Designing an antibody against the Ribonuclease P protein component of Lentisphaerota

Target sequence: MKRQLRKPDKLRFKSEFDQVRLDGTKLVGPSMLLVYAPAPDDLLRCGVICGKKYSLLSVKRNRARRLCWESFRLLKEYLPVVRLVLIPRRRMEKYKRQDVTREMAGLLAKAGLIPAGPAESPPEC

Starting Fv, with heavy (HC) and light (LC) chains each numbered sequentially: VH: QVQLVQSGAEVKKPGASVKVSCKASGYTFLSGDINWVRQAPRQGLEWMGMINPRNGKPRYAQKFKDRVTMTRDTSTSTVYMELSSLRSEDTAVYYCARRDIGDDGGPGFAYWGQGTLVTVSS VL: DIVMTQTPLSLSVTPGQPASISCRSSESLVDSGGDNWLYWYLHKPGQPPQLLIYLASNRASGVPDRFSGSGSGTDFTLKISRVEAEDVGVYYCMQQSLFLITFGGGTKVEIK

All structures and binding effects described here are computed predictions, not measurements.

1. The starting design is our first baseline. HC I101G removes a CDR-H3 side chain that rests against target L113. Computed for this substitution: essentially unaltered binding, so the baseline stays. The glycine backbone hydrogen-bonds to target Y36, and HC R99 shifts from target P115 to G112. The new bond may offset the lost packing.

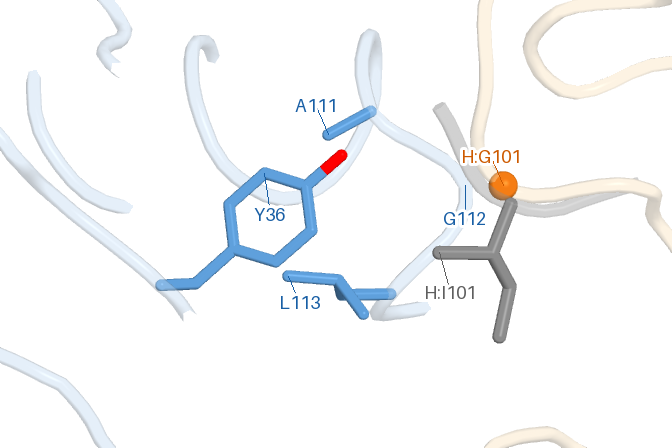
HC I101G near target Y36, G112 and L113, with the old side chain gray, the new residue orange and the target blue. These views use one predicted model apiece and draw its polar contacts as dashes; the discussion ignores those that don't recur across predictions.

2. HC R99Y and G105P both alter CDR-H3, where R99 lies against target P115 and G105 has no lasting contact. All told, this mutant is predicted to bind far more weakly. Neither new residue can be placed reliably, so the contacts offer no explanation.

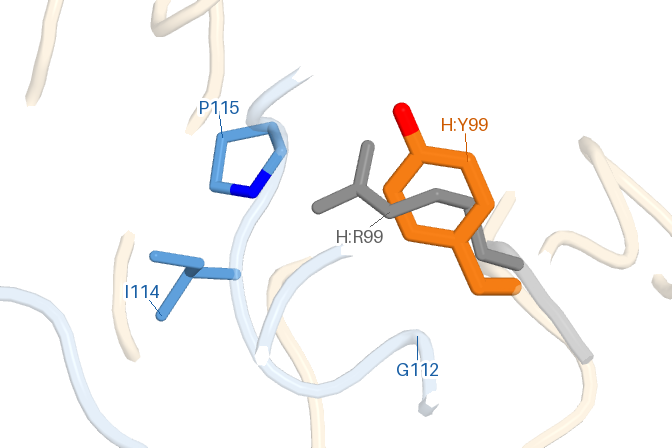
HC R99Y with target G112, I114 and P115.

3. LC W37T and F99L remove two aromatic side chains. W37, in CDR-L1, touches target A109, K110 and G117; F99, in CDR-L3, touches target Y78, P115, A116, P122 and P123. Following these substitutions, the binder is expected to bind much less tightly. Its bound arrangement is uncertain. Lost aromatic packing is a plausible cause, but we cannot apportion it.

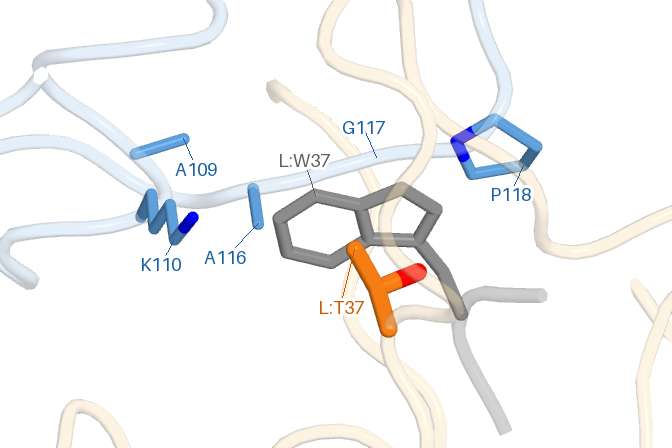
LC W37T with target A109, K110 and G117.

4. HC R99Y now comes alone, replacing the arginine beside target P115. The computed result is far weaker binding. Again no dependable geometry emerges, but this substitution is enough to account for mutant 2. Perhaps a rigid ring fits poorly where a flexible, charged chain is accommodated.

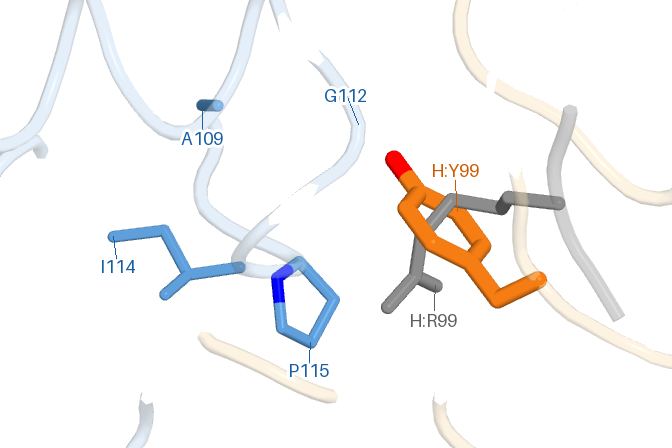
HC R99Y with target A109, G112, I114 and P115.

5. HC I101G is paired with LC W37Y, changing the residues that meet target L113 and target A109, K110 and G117, respectively. Overall, the mutant is modelled as binding far more weakly. G101 only grazes target Y36 and A111, while Y37 meets target A116 and G117 but leaves A109 and K110. Since I101G alone is neutral, suspicion falls on the tyrosine's lost helix contacts or on the combination.

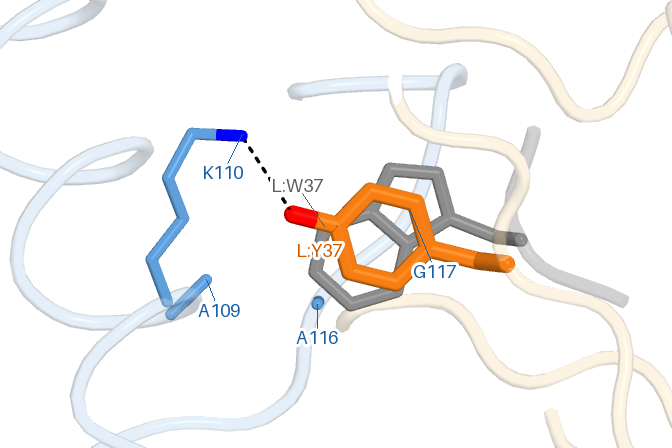
LC W37Y with target A109, K110, A116 and G117.

6. HC T28N alters a CDR-H1 residue that brushes target D42. HC R54Y replaces a CDR-H2 arginine that lies against target L44, P80 and V81 and hydrogen-bonds to the backbone of K76 and L79. Following both, the binder is predicted to bind less tightly. N28 gains a hydrogen bond to target D42. Y54 keeps the packing but loses the backbone bonds, which probably explains the decline.

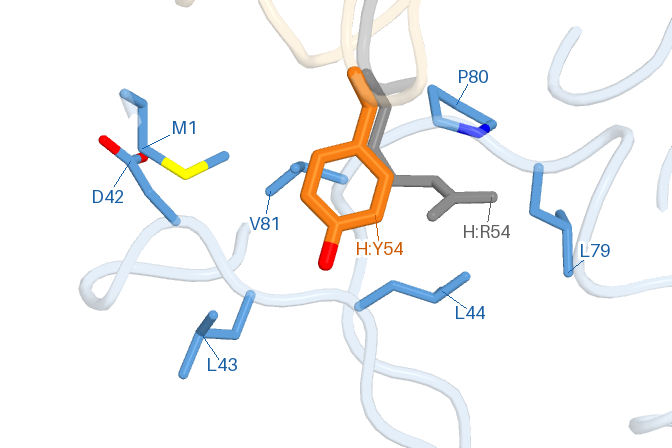
HC R54Y with target L44, L79, P80 and V81.

7. HC D33E lengthens a CDR-H1 residue touching target P115, and HC I101Q puts an amide where isoleucine meets target L113. Computed for the pair: weaker binding. E33 hardly reaches P115. Q101 leaves L113 and hydrogen-bonds with target Y36 and G112, while HC P107 gains contact with target K110. The added bonds apparently do not repay the lost packing.

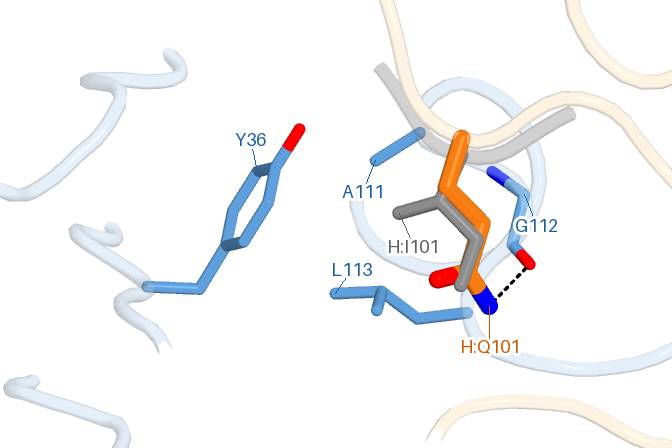
HC I101Q with target Y36, G112 and L113.

8. HC R99I and LC Q96S change two neighbours of target P115: the arginine touches it, and the CDR-L3 glutamine hydrogen-bonds to its backbone. All told, predicted binding is far weaker. S96 keeps that bond, I99 meets target G112, and LC L98 gains target Y78 and I114. However, HC I101 loses target L113, and LC D31 loses its salt bridge to target K110. This wider rearrangement may be the cost.

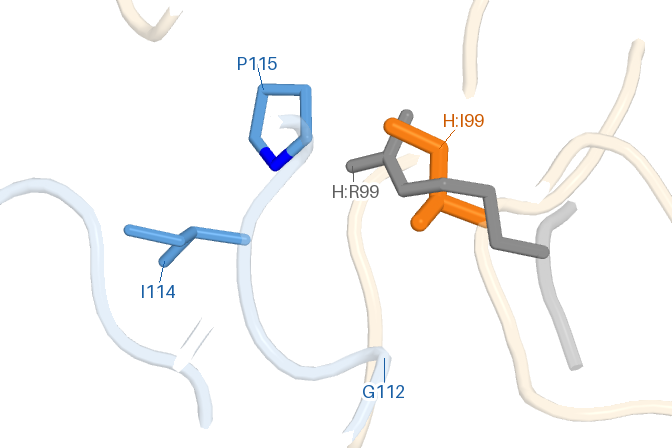
HC R99I with target G112, I114 and P115.

9. HC D33Y places a ring where aspartate touches target P115, and HC G105P replaces a glycine with no stable contact. Following these substitutions, the binder is expected to bind more tightly, and it becomes the baseline. Y33 retains P115 and hydrogen-bonds to the backbone of target Y78, while P105 meets target K110. The HC G102 backbone bonds to target Y36, though HC R99 leaves P115. Tyrosine's reach and proline's stiffness may both help; neither is tested alone.

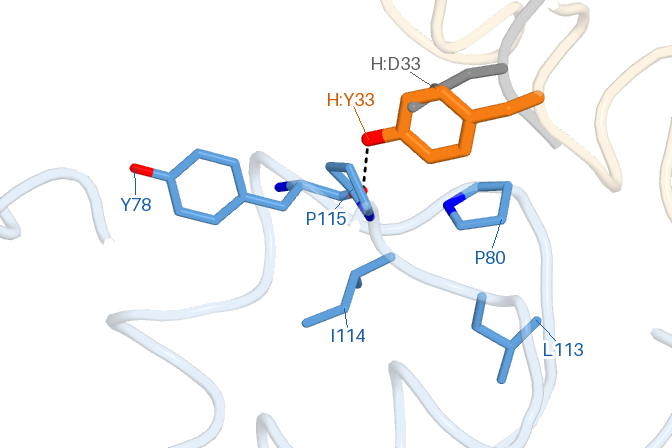
HC D33Y with target Y78 and P115.

10. LC F99L and L100P alter CDR-L3, where F99 now touches target P115 and L100 makes no persistent contact. Computed for this mutant: about the same binding, and the baseline stays. L99 meets target A116, P100 stays unengaged, and LC Q96 gains a backbone hydrogen bond with target G117. The ring therefore seems dispensable in this setting.

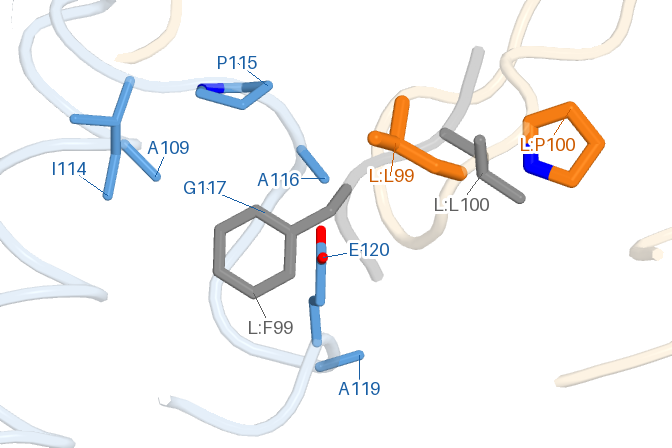
LC F99L and L100P with target P115, A116 and G117.

11. HC R54Y, by itself, replaces the arginine bonded to the backbone of target K76 and L79. Overall, the mutant is predicted to bind far more weakly. Tyrosine still covers target L44, P80 and V81, but the bonds vanish. Packing evidently cannot replace a guanidinium group donating hydrogen bonds to backbone carbonyls near a helix end.

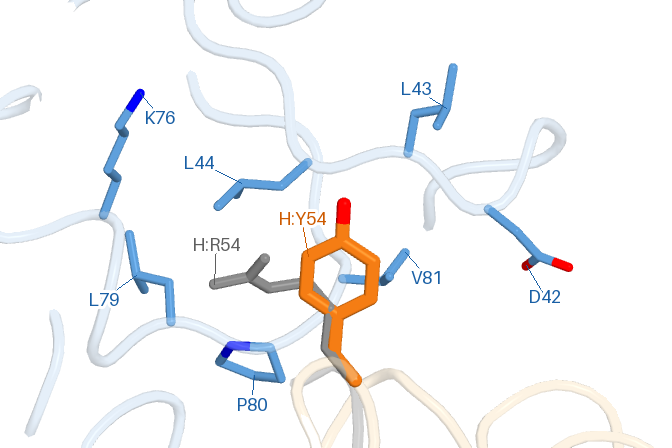
HC R54Y with target K76, L79, P80 and V81.

12. LC W37F shrinks the ring against target A109 and K110, and LC Q96D changes a residue that now only skims target A116. Following both, the binder is modelled as binding more tightly and becomes the baseline. F37 keeps its partners and adds A116, whose backbone hydrogen-bonds to D96. HC R99 gains target G112, and LC L98 gains target P118. A compact nonpolar ring and a short hydrogen-bond acceptor may together seat this target loop better.

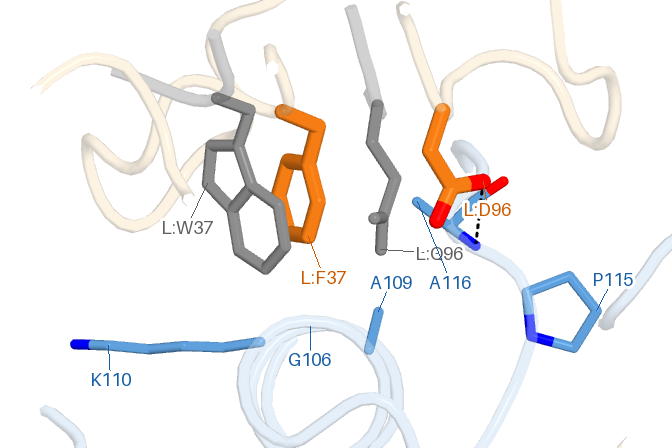
LC W37F and Q96D with target A109, K110 and A116.

13. HC M50E puts a charge in CDR-H2 where methionine touches target P115. The computed result is weaker binding. E50 still meets P115, joined by HC R59, but HC G102 loses its bond to target Y36. A carboxylate probably pays to shed water beside the nonpolar proline ring.

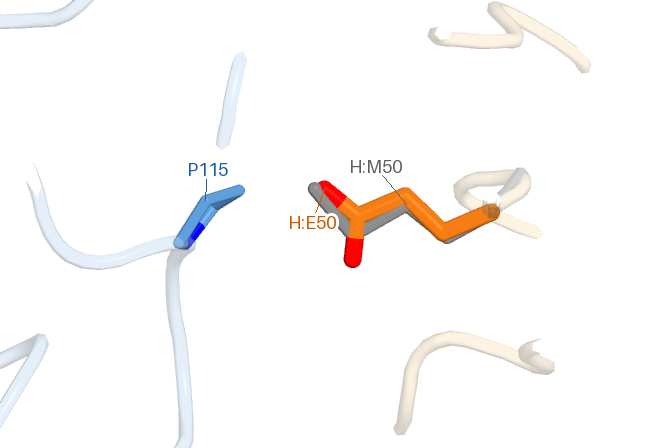
HC M50E with target P115.

14. HC R54P replaces the arginine bonded to target K76 and L79, while LC F99W enlarges a ring now touching target A116, G117, P118, P122 and P123. All told, this mutant is expected to bind far more weakly. W99 makes broad contact and adds a hydrogen bond to the backbone of target P118. P54 keeps target P80 and V81 but loses L44 and the backbone bonds, the likelier cause given mutant 11.

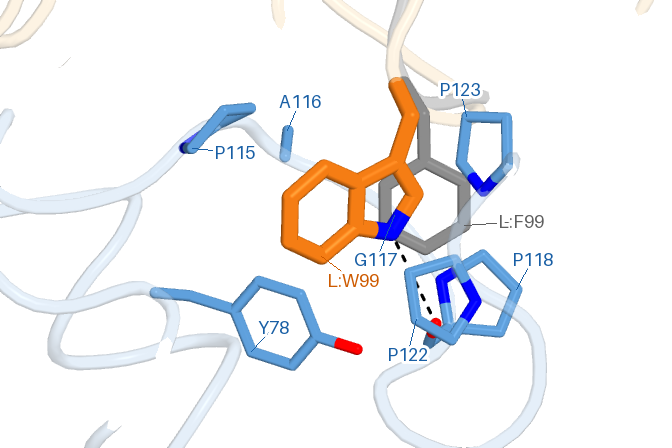
LC F99W with target Y78, P115, P118 and P122.

15. HC D100G removes a CDR-H3 carboxylate that scarcely meets target A111. Following this substitution, the binder is predicted to bind more tightly, giving a new baseline. G100 only brushes target A111 and G112, but HC G102 trades its bond to target Y36 for a backbone bond with A111. The gain seems indirect, perhaps from freer loop geometry or removal of the charge.

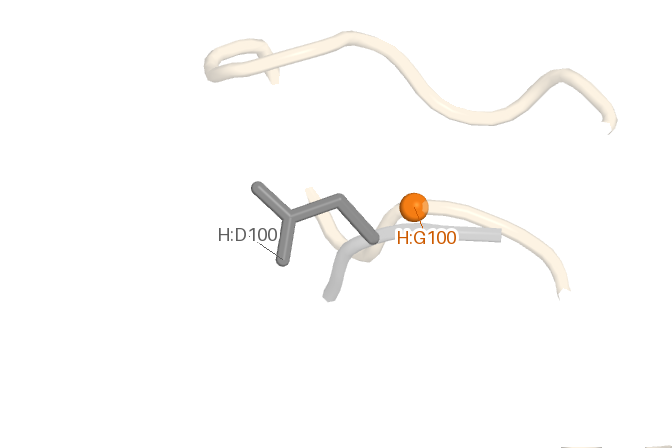
HC D100G, with no target residue near enough to draw.

16. HC L30S shortens a CDR-H1 residue touching target D42 and V81, and HC R59V changes a CDR-H2 residue that grazes target P123 and E124. Computed for the pair: roughly unaltered binding, so neither is kept. S30 loses D42 but retains the contact and backbone hydrogen bond with V81; V59 has no regular partner. The backbone probably matters more than the side chain at HC 30.

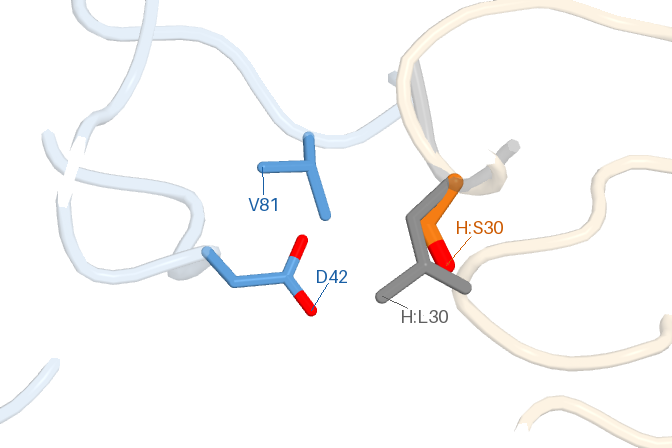
HC L30S with target D42 and V81.

The best design overall is mutant 15, carrying HC D33Y, D100G and G105P with LC W37F and Q96D. It is predicted to bind far better than the start, with a confidently modelled interface.

Final sequence: VH: QVQLVQSGAEVKKPGASVKVSCKASGYTFLSGYINWVRQAPRQGLEWMGMINPRNGKPRYAQKFKDRVTMTRDTSTSTVYMELSSLRSEDTAVYYCARRGIGDDPGPGFAYWGQGTLVTVSS VL: DIVMTQTPLSLSVTPGQPASISCRSSESLVDSGGDNFLYWYLHKPGQPPQLLIYLASNRASGVPDRFSGSGSGTDFTLKISRVEAEDVGVYYCMQDSLFLITFGGGTKVEIK

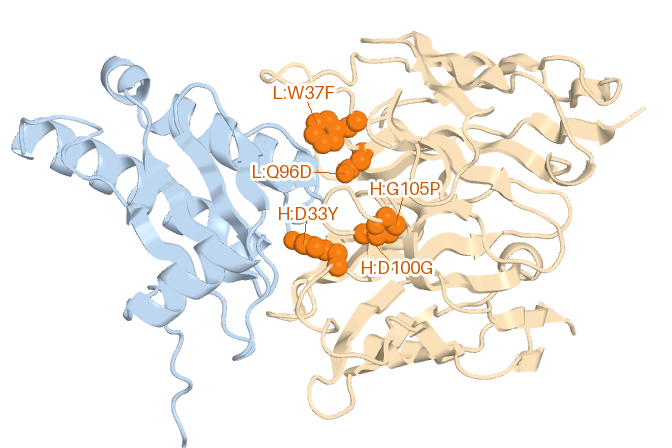
The final complex, with the target pale blue, the binder pale orange and side chains that differ from the start as orange spheres.

The predictions favor a binder that hydrogen-bonds to this target's exposed backbone while covering nearby nonpolar surface. Along target K76 to V81, the clearest requirement is arginine at HC 54. It is supported by the side chains of HC Y33, N52 and N55, the backbone of HC L30, and a salt bridge from HC K57 to target E77.

Along target A109 to P118, the predictions favor nonpolar HC M50 against P115, arginine at HC 99 and glycine at HC 100. LC F37 covers the helix, LC D96 bonds to target A116, and LC D35 pairs with target K110. The evidence for LC F37 with D96, like that for HC Y33 with P105, applies only to the pair.

HC 30, 59 and 101 and LC 99 and 100 tolerate some change, depending on context. The predictions argue against tyrosine at HC 54 or 99, glutamate at HC 50 and, less certainly, hydroxyl-bearing residues at LC 37. Extra contacts alone do not ensure better predicted binding, especially when established ones are given up.